Nanobody variants against an IS3 family transposase

The starting design is a nanobody (VHH) modelled against a bacterial IS3 family transposase, where it sits across an acidic loop and the helices on either side. All structures and outcomes here come from computation, and none has been checked by experiment.

Target sequence: NTDRPYQKLCTDISEFRYGNYDINHRVYLSPIMDLFSGEIISYNISSHPNMNCVMKPLKEVIQLLKDLPYRTTIHSDQGAQYQSHIWQKELKKNKIFQSMSRKGNCIDNSPMESFFHIMKAEIMDCNYDFKEDLISSMKIWIDYYNNHRIKTKLGGKSPVQYRKLSA

Starting design: QVQLQESGGGLVQPGGSLRLSCAASGFTFKNHFMYWVRQAPEKGLEWVSTIINNGSFIYYKESVKGRFTVSRDNAKNTLYLQMNSLKPEDAAQYYCATGAFTGDKLEIRYRGQGTQVTVSS

Backbone model:
């Protein structure tokens, strides 16, 4: 639904569990996806689903957007983190449009939901006894997804390959 | 009691091949990344290869890429290293290990006693 990189982005948070799967064995992934190619252009993995979890990748993306001749839209659900004053002020300060899904409505199968589903299917087929191993698998898989996972809708190219051809 | 038992080392000529095995017990093998590391005389431990828990991603030290193949059989709790086109600089005590990288340093949790690989004419 876009014709160039960095026009429309989306973000969400997903929980990954390890060890015995109790409340103390969780990590959270906060990625920012460019809807042009589905590329994950920034992400953070944290044990704490706090504001830093989402603000770190936002600040990295802002550096990518600084010299663009057009304004970017970032889409999210209505999660508390995206409704926070800190998040919204940072977007406004950097002239980024905010878009949010309607509360409680049928959400289409967003590219981010599909991304989390595929990621979990492929890295959670084994468990992880240690947090560090789960985090490593998440990072490895995202690199593979961006650089080596070909997608039919991209003409058999990976997200990064697709973006580079548009340059 | 975590145990890692390497085997399959020996003496080979340059260009030869060896297959190392590592039998694991005392932990849930399939939940762990596994590593091959080696140590030559007067040298520290050197990372050789990584295979993640489900085996879908594998990494090699550049000097062994294309010559060594790591694999794992999670049903048999066994790690393997097929070493082809062996060179004198590959001679070392080889260890299988569990652990994790912190930055560029591998922090070993457990390792076995090792198996000796000697490459000489």
């Amino acid at each position: 639904n876009t014709d160039r990189p960095y026009q429309k982005l989306c973000t969400d948070i997903s929980e990954f569990r390890y060890g015995n799967y109790d409340i103390n064995h969780r990590v959270y992934l906060s990625p920012i996806m460019d809807l042009f190619s589905g590329e994950i252009i920034s992400y953070n993995i944290s044990s704490h689903p706090n504001m830093n979890c989402v603000m770190k990748p936002l600040k990295e993306v802002i550096q990518l957007l600084k010299d663009l001749p057009y304004r970017t839209t970032i889409h999210s659900d209505q999660g508390a983190q995206y409704q926070s004053h800190i998040w919204q002020k940072e977007l406004k300060k950097n002239k980024i449009f905010q878009s949010m899904s309607r509360k409680g409505n049928c959400i289409d199968n967003s590219p981010m939901e599909s991304f989390f589903h595929i990621m979990k299917a492929e890295i959670m087929d084994c468990n992880y006894d240690f947090k560090e191993d789960l985090i490593s698998s998440m990072k490895i898989w995202i690199d593979y997804y961006n650089n080596h996972r070909i997608k039919t809708k991209l003409g058999g190219k990976s997200p990064v390959q697709y973006r580079k051809l548009s340059a | 009691q975590v145990q890692l038992q390497e085997s399959g080392g020996g003496l080979v000529q340059p260009g030869g091949s060896l297959r190392l095995s590592c039998a694991a017990s005392g932990f849930t093998f399939k939940n762990h990344f596994m590593y091959w590391v080696r140590q030559a005389p007067e040298k520290g431990l050197e990372w050789v290869s990584t295979i993640i828990n489900n085996g879908s991603f594998i990494y090699y030290k550049e000097s062994v890429k294309g010559r060594f193949t790591v694999s794992r059989d999670n049903a048999k709790n066994t790690l393997y290293l097929q070493m082809n086109s062996l060179k004198p600089e590959d001679a070392a005590q080889y260890y299988c290990a569990t652990g994790a990288f912190t930055g560029d340093k591998l922090e070993i949790r457990y390792r076995g006693q090792g198996t000796q690989v000697t490459v000489s004419s």

Numbering is sequential along each chain, with no antibody scheme. In the binder's CDR1, N31 and H32 lie along target loop residues N127 to F130 and both hydrogen bond to D129, while F33 rests on the target helix at D133, S136 and S137. In CDR2, N53 and N54 meet the target between E122 and Y128, F57 lies against target I140, W141 and Y144, and Y59 also touches I140. From CDR3, R109 contacts target F130 and forms a salt bridge with D133. This design is the first reference, meaning the best design so far, from which each mutant is made and against which it is compared.

N31Q/Y59R underperforms the reference in silico by a wide margin. Binder N31 had hydrogen bonded to target D129, and Y59 had covered target I140. Glutamine may be too long for that bond, and arginine may be a poor partner for a hydrophobic side chain, but the mutant has no reliable pose to support either idea.

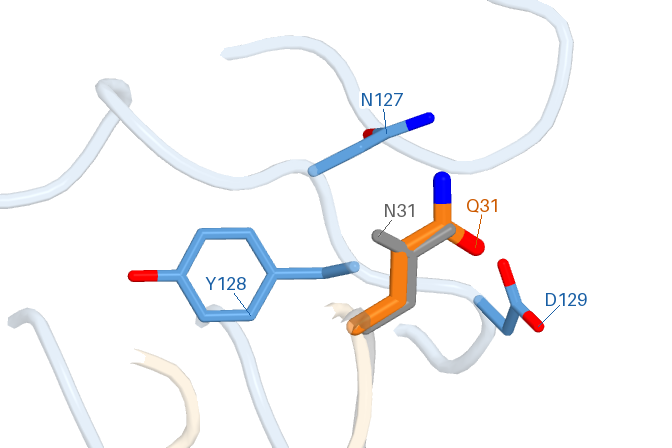
N31Q laid onto the reference pose beside target N127, Y128 and D129, with the old side chain gray, the new one orange and target residues blue. These views use one predicted model apiece and draw its polar contacts as dashes; some don't hold up in repeat predictions, and the text doesn't count them.

H32Y/N53S/F57W also falls far below the reference, and its placement is uncertain. The mutations alter the binder's partners for target D129, the N127 backbone and the aromatic pair W141 and Y144. Larger rings could crowd their sites, while serine could fall short of the loop.

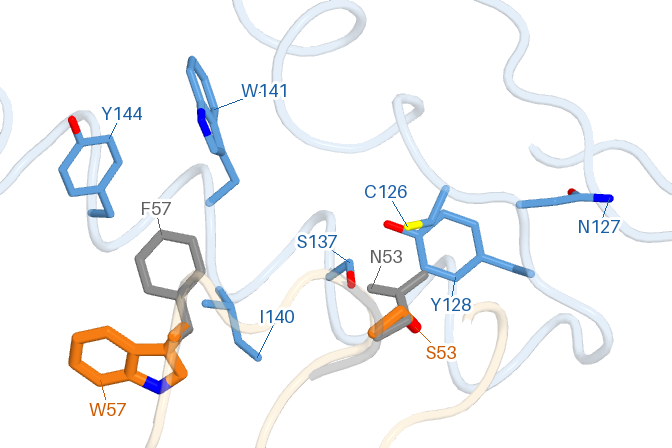
F57W and N53S on the reference pose, with target C126 to Y128, I140, W141 and Y144.

With I52V/N54I, the design underperforms heavily. In the reference, binder I52 only grazes the target, whereas N54 hydrogen bonds to target D125 and the E122 backbone. Isoleucine's side chain can make neither bond, which is a plausible cause, though no dependable complex emerges.

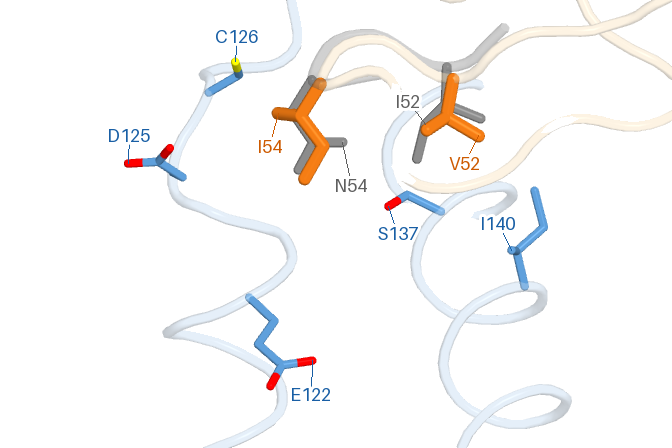
N54I and I52V with target E122, D125, C126, S137 and I140.

H32I/N54D/G99R ranks far behind the reference and cannot be placed with confidence. Isoleucine gives up the histidine's bond to target D129, and aspartate would bring a negative charge toward target E122 and D125. Arginine adds considerable bulk where glycine had just brushed target D133.

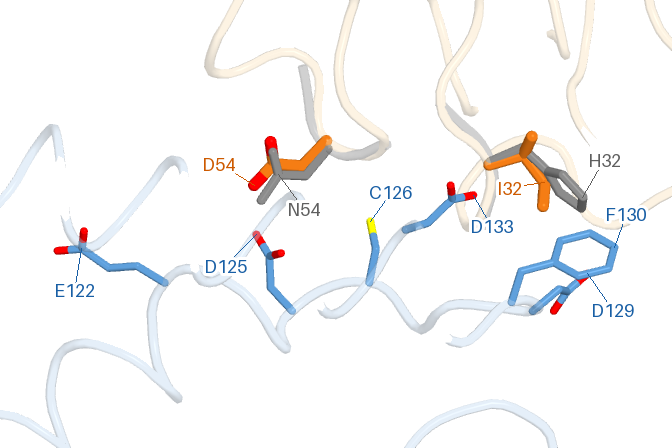
N54D and H32I on the reference pose, with target E122, D125, D129 and F130.

N31T/F33Y/I52V underperforms strongly in silico, conservative as the mutations look. Threonine may not reach target D129 as asparagine did, and tyrosine adds a hydroxyl to a ring already against the target helix. Without a trustworthy pose, these remain guesses.

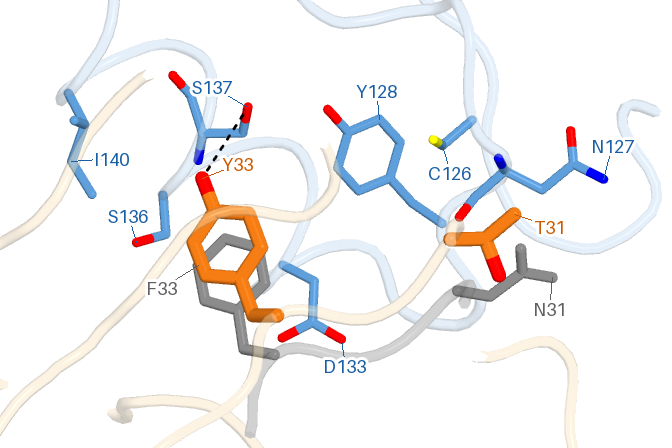
F33Y and N31T near target N127, Y128, D133, S136 and S137.

For H32I/N53F the result is again a large drop, with no settled binding mode. Both mutations replace a polar side chain with a hydrophobic one, removing the groups that bonded to target D129 and the N127 backbone. Phenylalanine may also be too bulky beside target C126 and Y128.

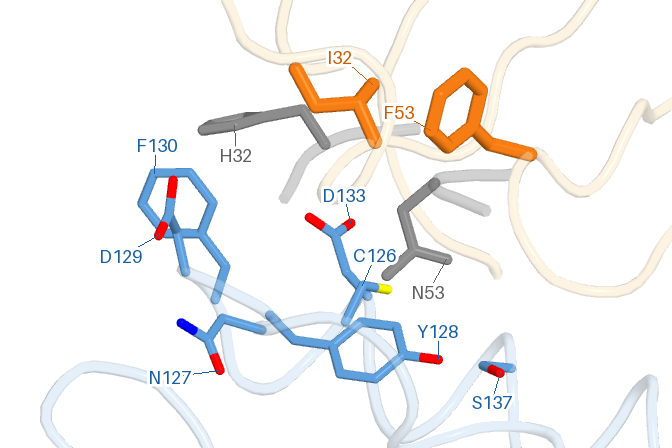
N53F and H32I along target C126 to F130.

F33M/N54D/F57M greatly underperforms the reference, and the model gives no firm position for it. Flexible methionines replace two binder rings that lay on the target's helical surface. As before, aspartate at binder position 54 may be repelled by target E122 and D125.

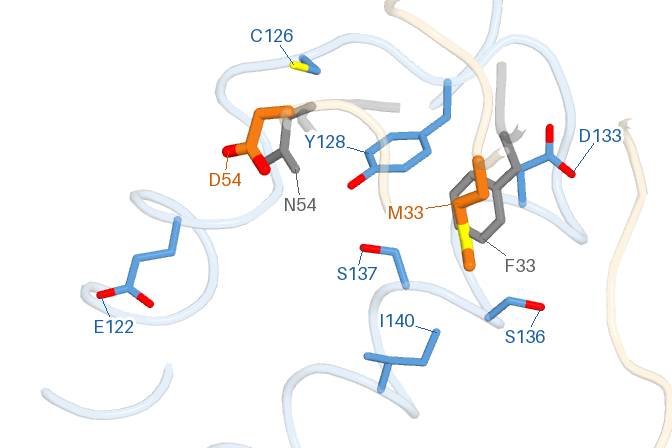
F33M and N54D with target E122, C126, D133, S136 and S137.

S56K/F101M outperforms the reference in silico. Neither original residue had a persistent contact with the target. Binder K56 now forms a salt bridge with target D125 and a hydrogen bond to the E122 backbone, while M101 still makes no lasting contact. A positive charge at this acidic patch is the likelier source of the gain, although the mutations are not tested separately. Both carry forward into the new reference.

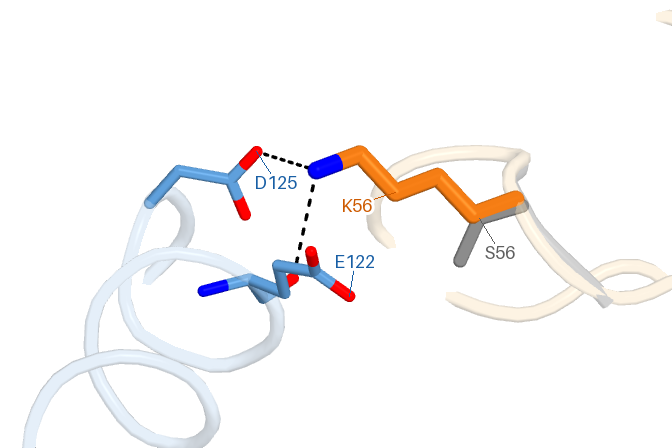
S56K with target E122 and D125.

N53P/K56A underperforms this reference by a large margin. Alanine loses both of the lysine's interactions. Proline keeps contact with target C126 and Y128 but drops the bond to the N127 backbone, which binder N31 picks up while losing its packing against Y128 and D129. The missing salt bridge may explain the decline, though the rearranged loop contacts could contribute.

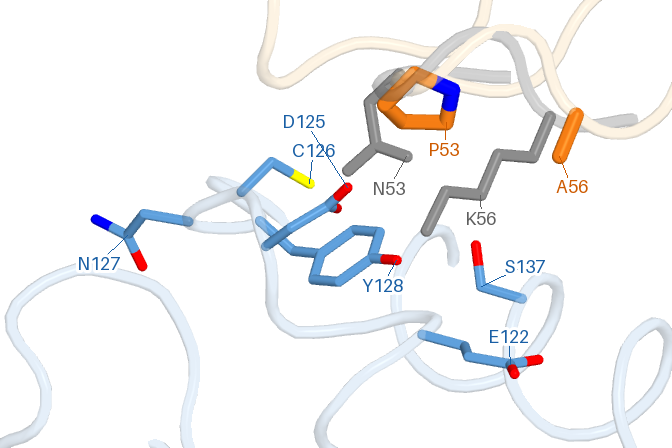
N53P and K56A with target E122 and D125 to Y128.

N54R/R109F lands far below the reference and yields no credible pose. Binder N54 had hydrogen bonded to target E122 and D125, and R109 had rested on target F130. Arginine has a suitable charge for the acidic patch but may be too long at position 54, and its effect cannot be separated from that of R109F.

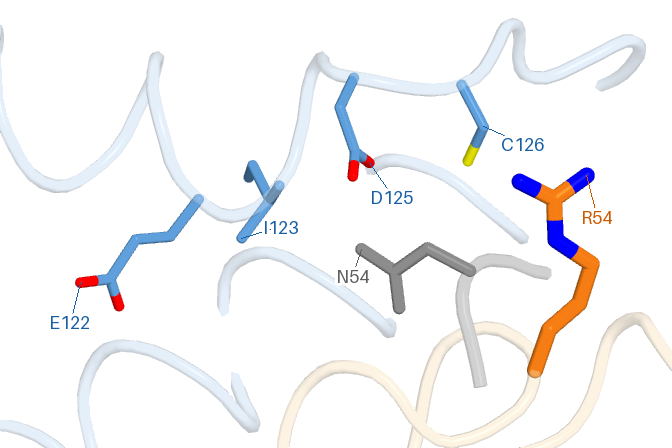
N54R with target E122, I123, D125 and C126.

N53P/N54S underperforms sharply. Proline again lies against target C126 and Y128, but serine retains none of the asparagine's contacts, and binder K56 shifts its salt bridge from target D125 to E122. This suggests that N54 both supplies hydrogen bonds and helps hold CDR2 in position.

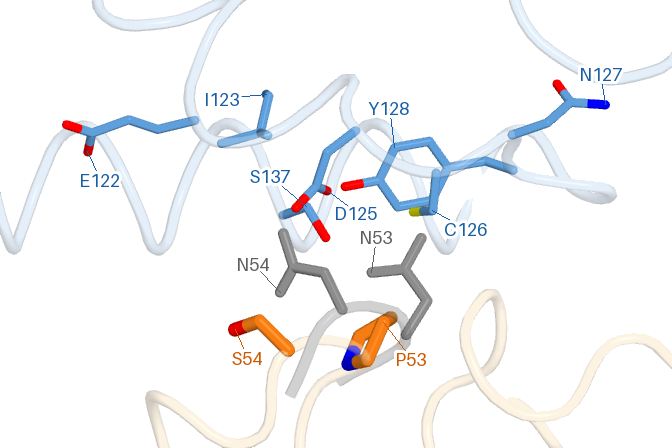
N53P and N54S with target E122, I123 and D125 to Y128.

With F33L/N53P/I58T, the design outperforms the reference. Binder L33 keeps contact with target D133 and S136, reaches Y128, and hydrogen bonds to D133 through its own backbone. P53 stays against target C126 and Y128, and T58 only skims I140. Elsewhere, binder I52 settles against target I123 and S137, and binder T50 gains contact with I140 as F57 loses it. A smaller residue at position 33 may let the surfaces fit more closely. Proline has now appeared in both weaker and stronger mutants, so it seems tolerated, with no clear benefit of its own. All three mutations join the reference.

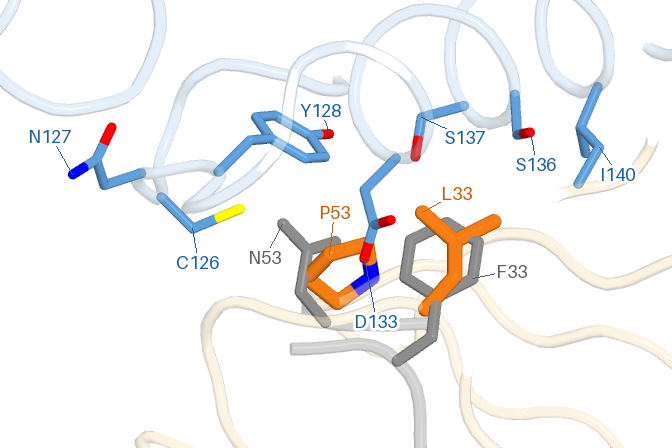
F33L and N53P with target C126 to Y128, D133, S136 and S137.

L33R/I52W/F57N underperforms severely in silico, and its position on the target is unresolved. Arginine and tryptophan would add bulk where the binder already lies close to the helix around target D133 and S137. Asparagine removes the ring that covered target I123, W141 and Y144. Both crowding and lost hydrophobic contact are plausible causes.

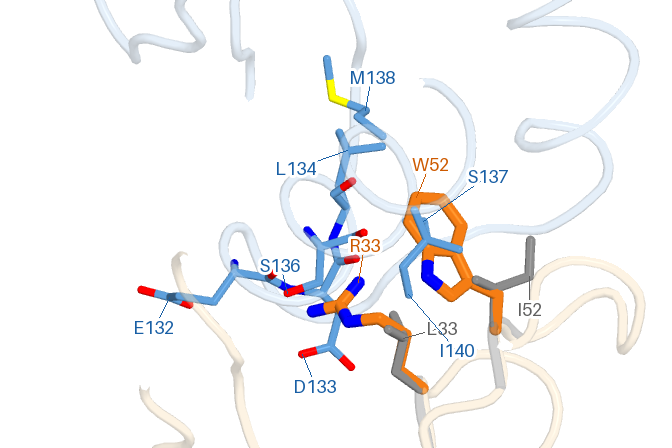
L33R and I52W on the reference pose, with target D133, S136, S137 and I140.

L33N/N54R/T58W falls far short of the reference. Binder N33 trades the leucine's packing for hydrogen bonds to target S137 and the D133 backbone, and W58 finds no stable contact. R54 forms a salt bridge with target D125, but the bond from this position to the E122 backbone disappears, as does the bridge between binder K56 and D125. The two positive side chains may be competing for one carboxylate.

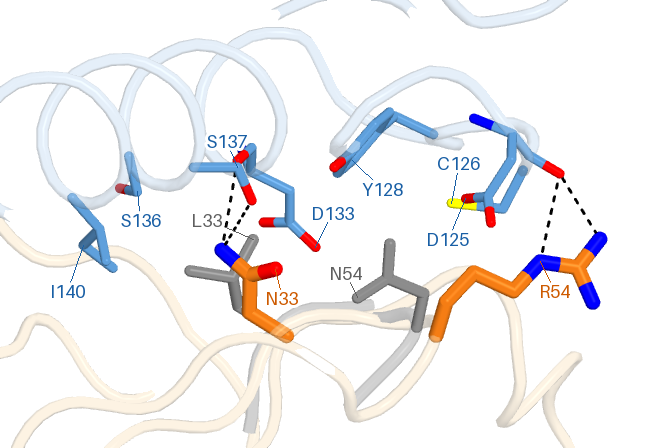
L33N and N54R with target D125, C126, D133 and S137.

K30S/L33N outperforms the reference in silico. Binder S30, like the lysine before it, only brushes target C126 and N127. N33 hydrogen bonds to target S137 and the D133 backbone, while its own backbone keeps the bond to D133. These interactions appear to outweigh the loss of three binder contacts: the H32 bond to D129, I52 packing against I140 and the R109 salt bridge with D133. The previous mutant also carried L33N, so its decline more likely reflects N54R, T58W or the combination. Both K30S and L33N are kept.

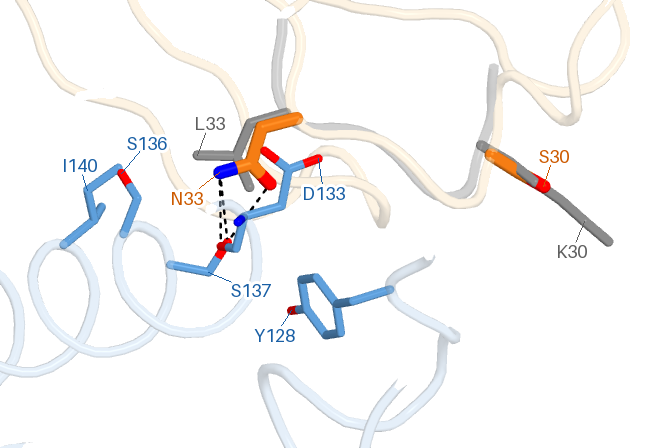
L33N and K30S with target Y128, D133, S136, S137 and I140.

This mutant is the best design overall. It differs from the start by K30S/F33N/N53P/S56K/I58T/F101M, far outperforms it in silico, and has a confidently predicted interface.

Final design: QVQLQESGGGLVQPGGSLRLSCAASGFTFSNHNMYWVRQAPEKGLEWVSTIIPNGKFTYYKESVKGRFTVSRDNAKNTLYLQMNSLKPEDAAQYYCATGAMTGDKLEIRYRGQGTQVTVSS

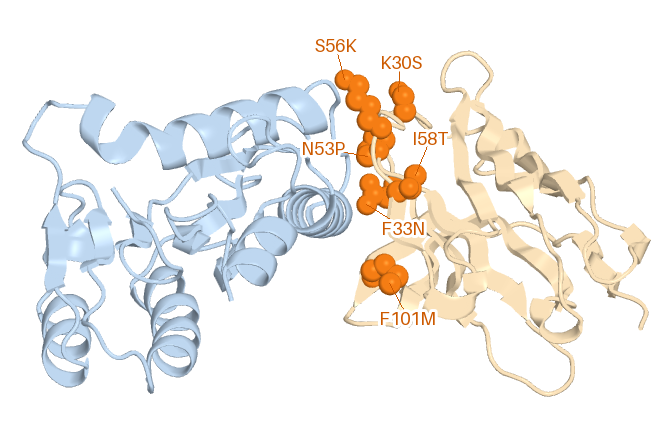
The whole final complex, with the target pale blue, the binder pale orange and the side chains that differ from the start as orange spheres.

Against this target, the predictions favor an interface carried mainly by CDR1 and CDR2. At the acidic patch of target E122 and D125, they favor asparagine at binder position 54 for hydrogen bonding and lysine at 56 for a salt bridge. Facing target D133 and S137, the best design has a compact polar side chain, asparagine, at position 33. Along the target loop, binder N31 bonds to D129, H32 rests on D129 and F130, and position 53 accepts asparagine or proline. The hydrophobic surface of target I123, I140, W141 and Y144 is covered by binder T50 and I52 and the aromatic rings of F57 and Y59.

The predictions argue most consistently against replacing binder N54, since every mutant with isoleucine, aspartate, serine or arginine there underperforms greatly. They also disfavor mutants that replace N31, H32 or F57, or add bulk at positions 33, 52 or 53. Because every mutation is made alongside others, each of these preferences is an inference from combinations.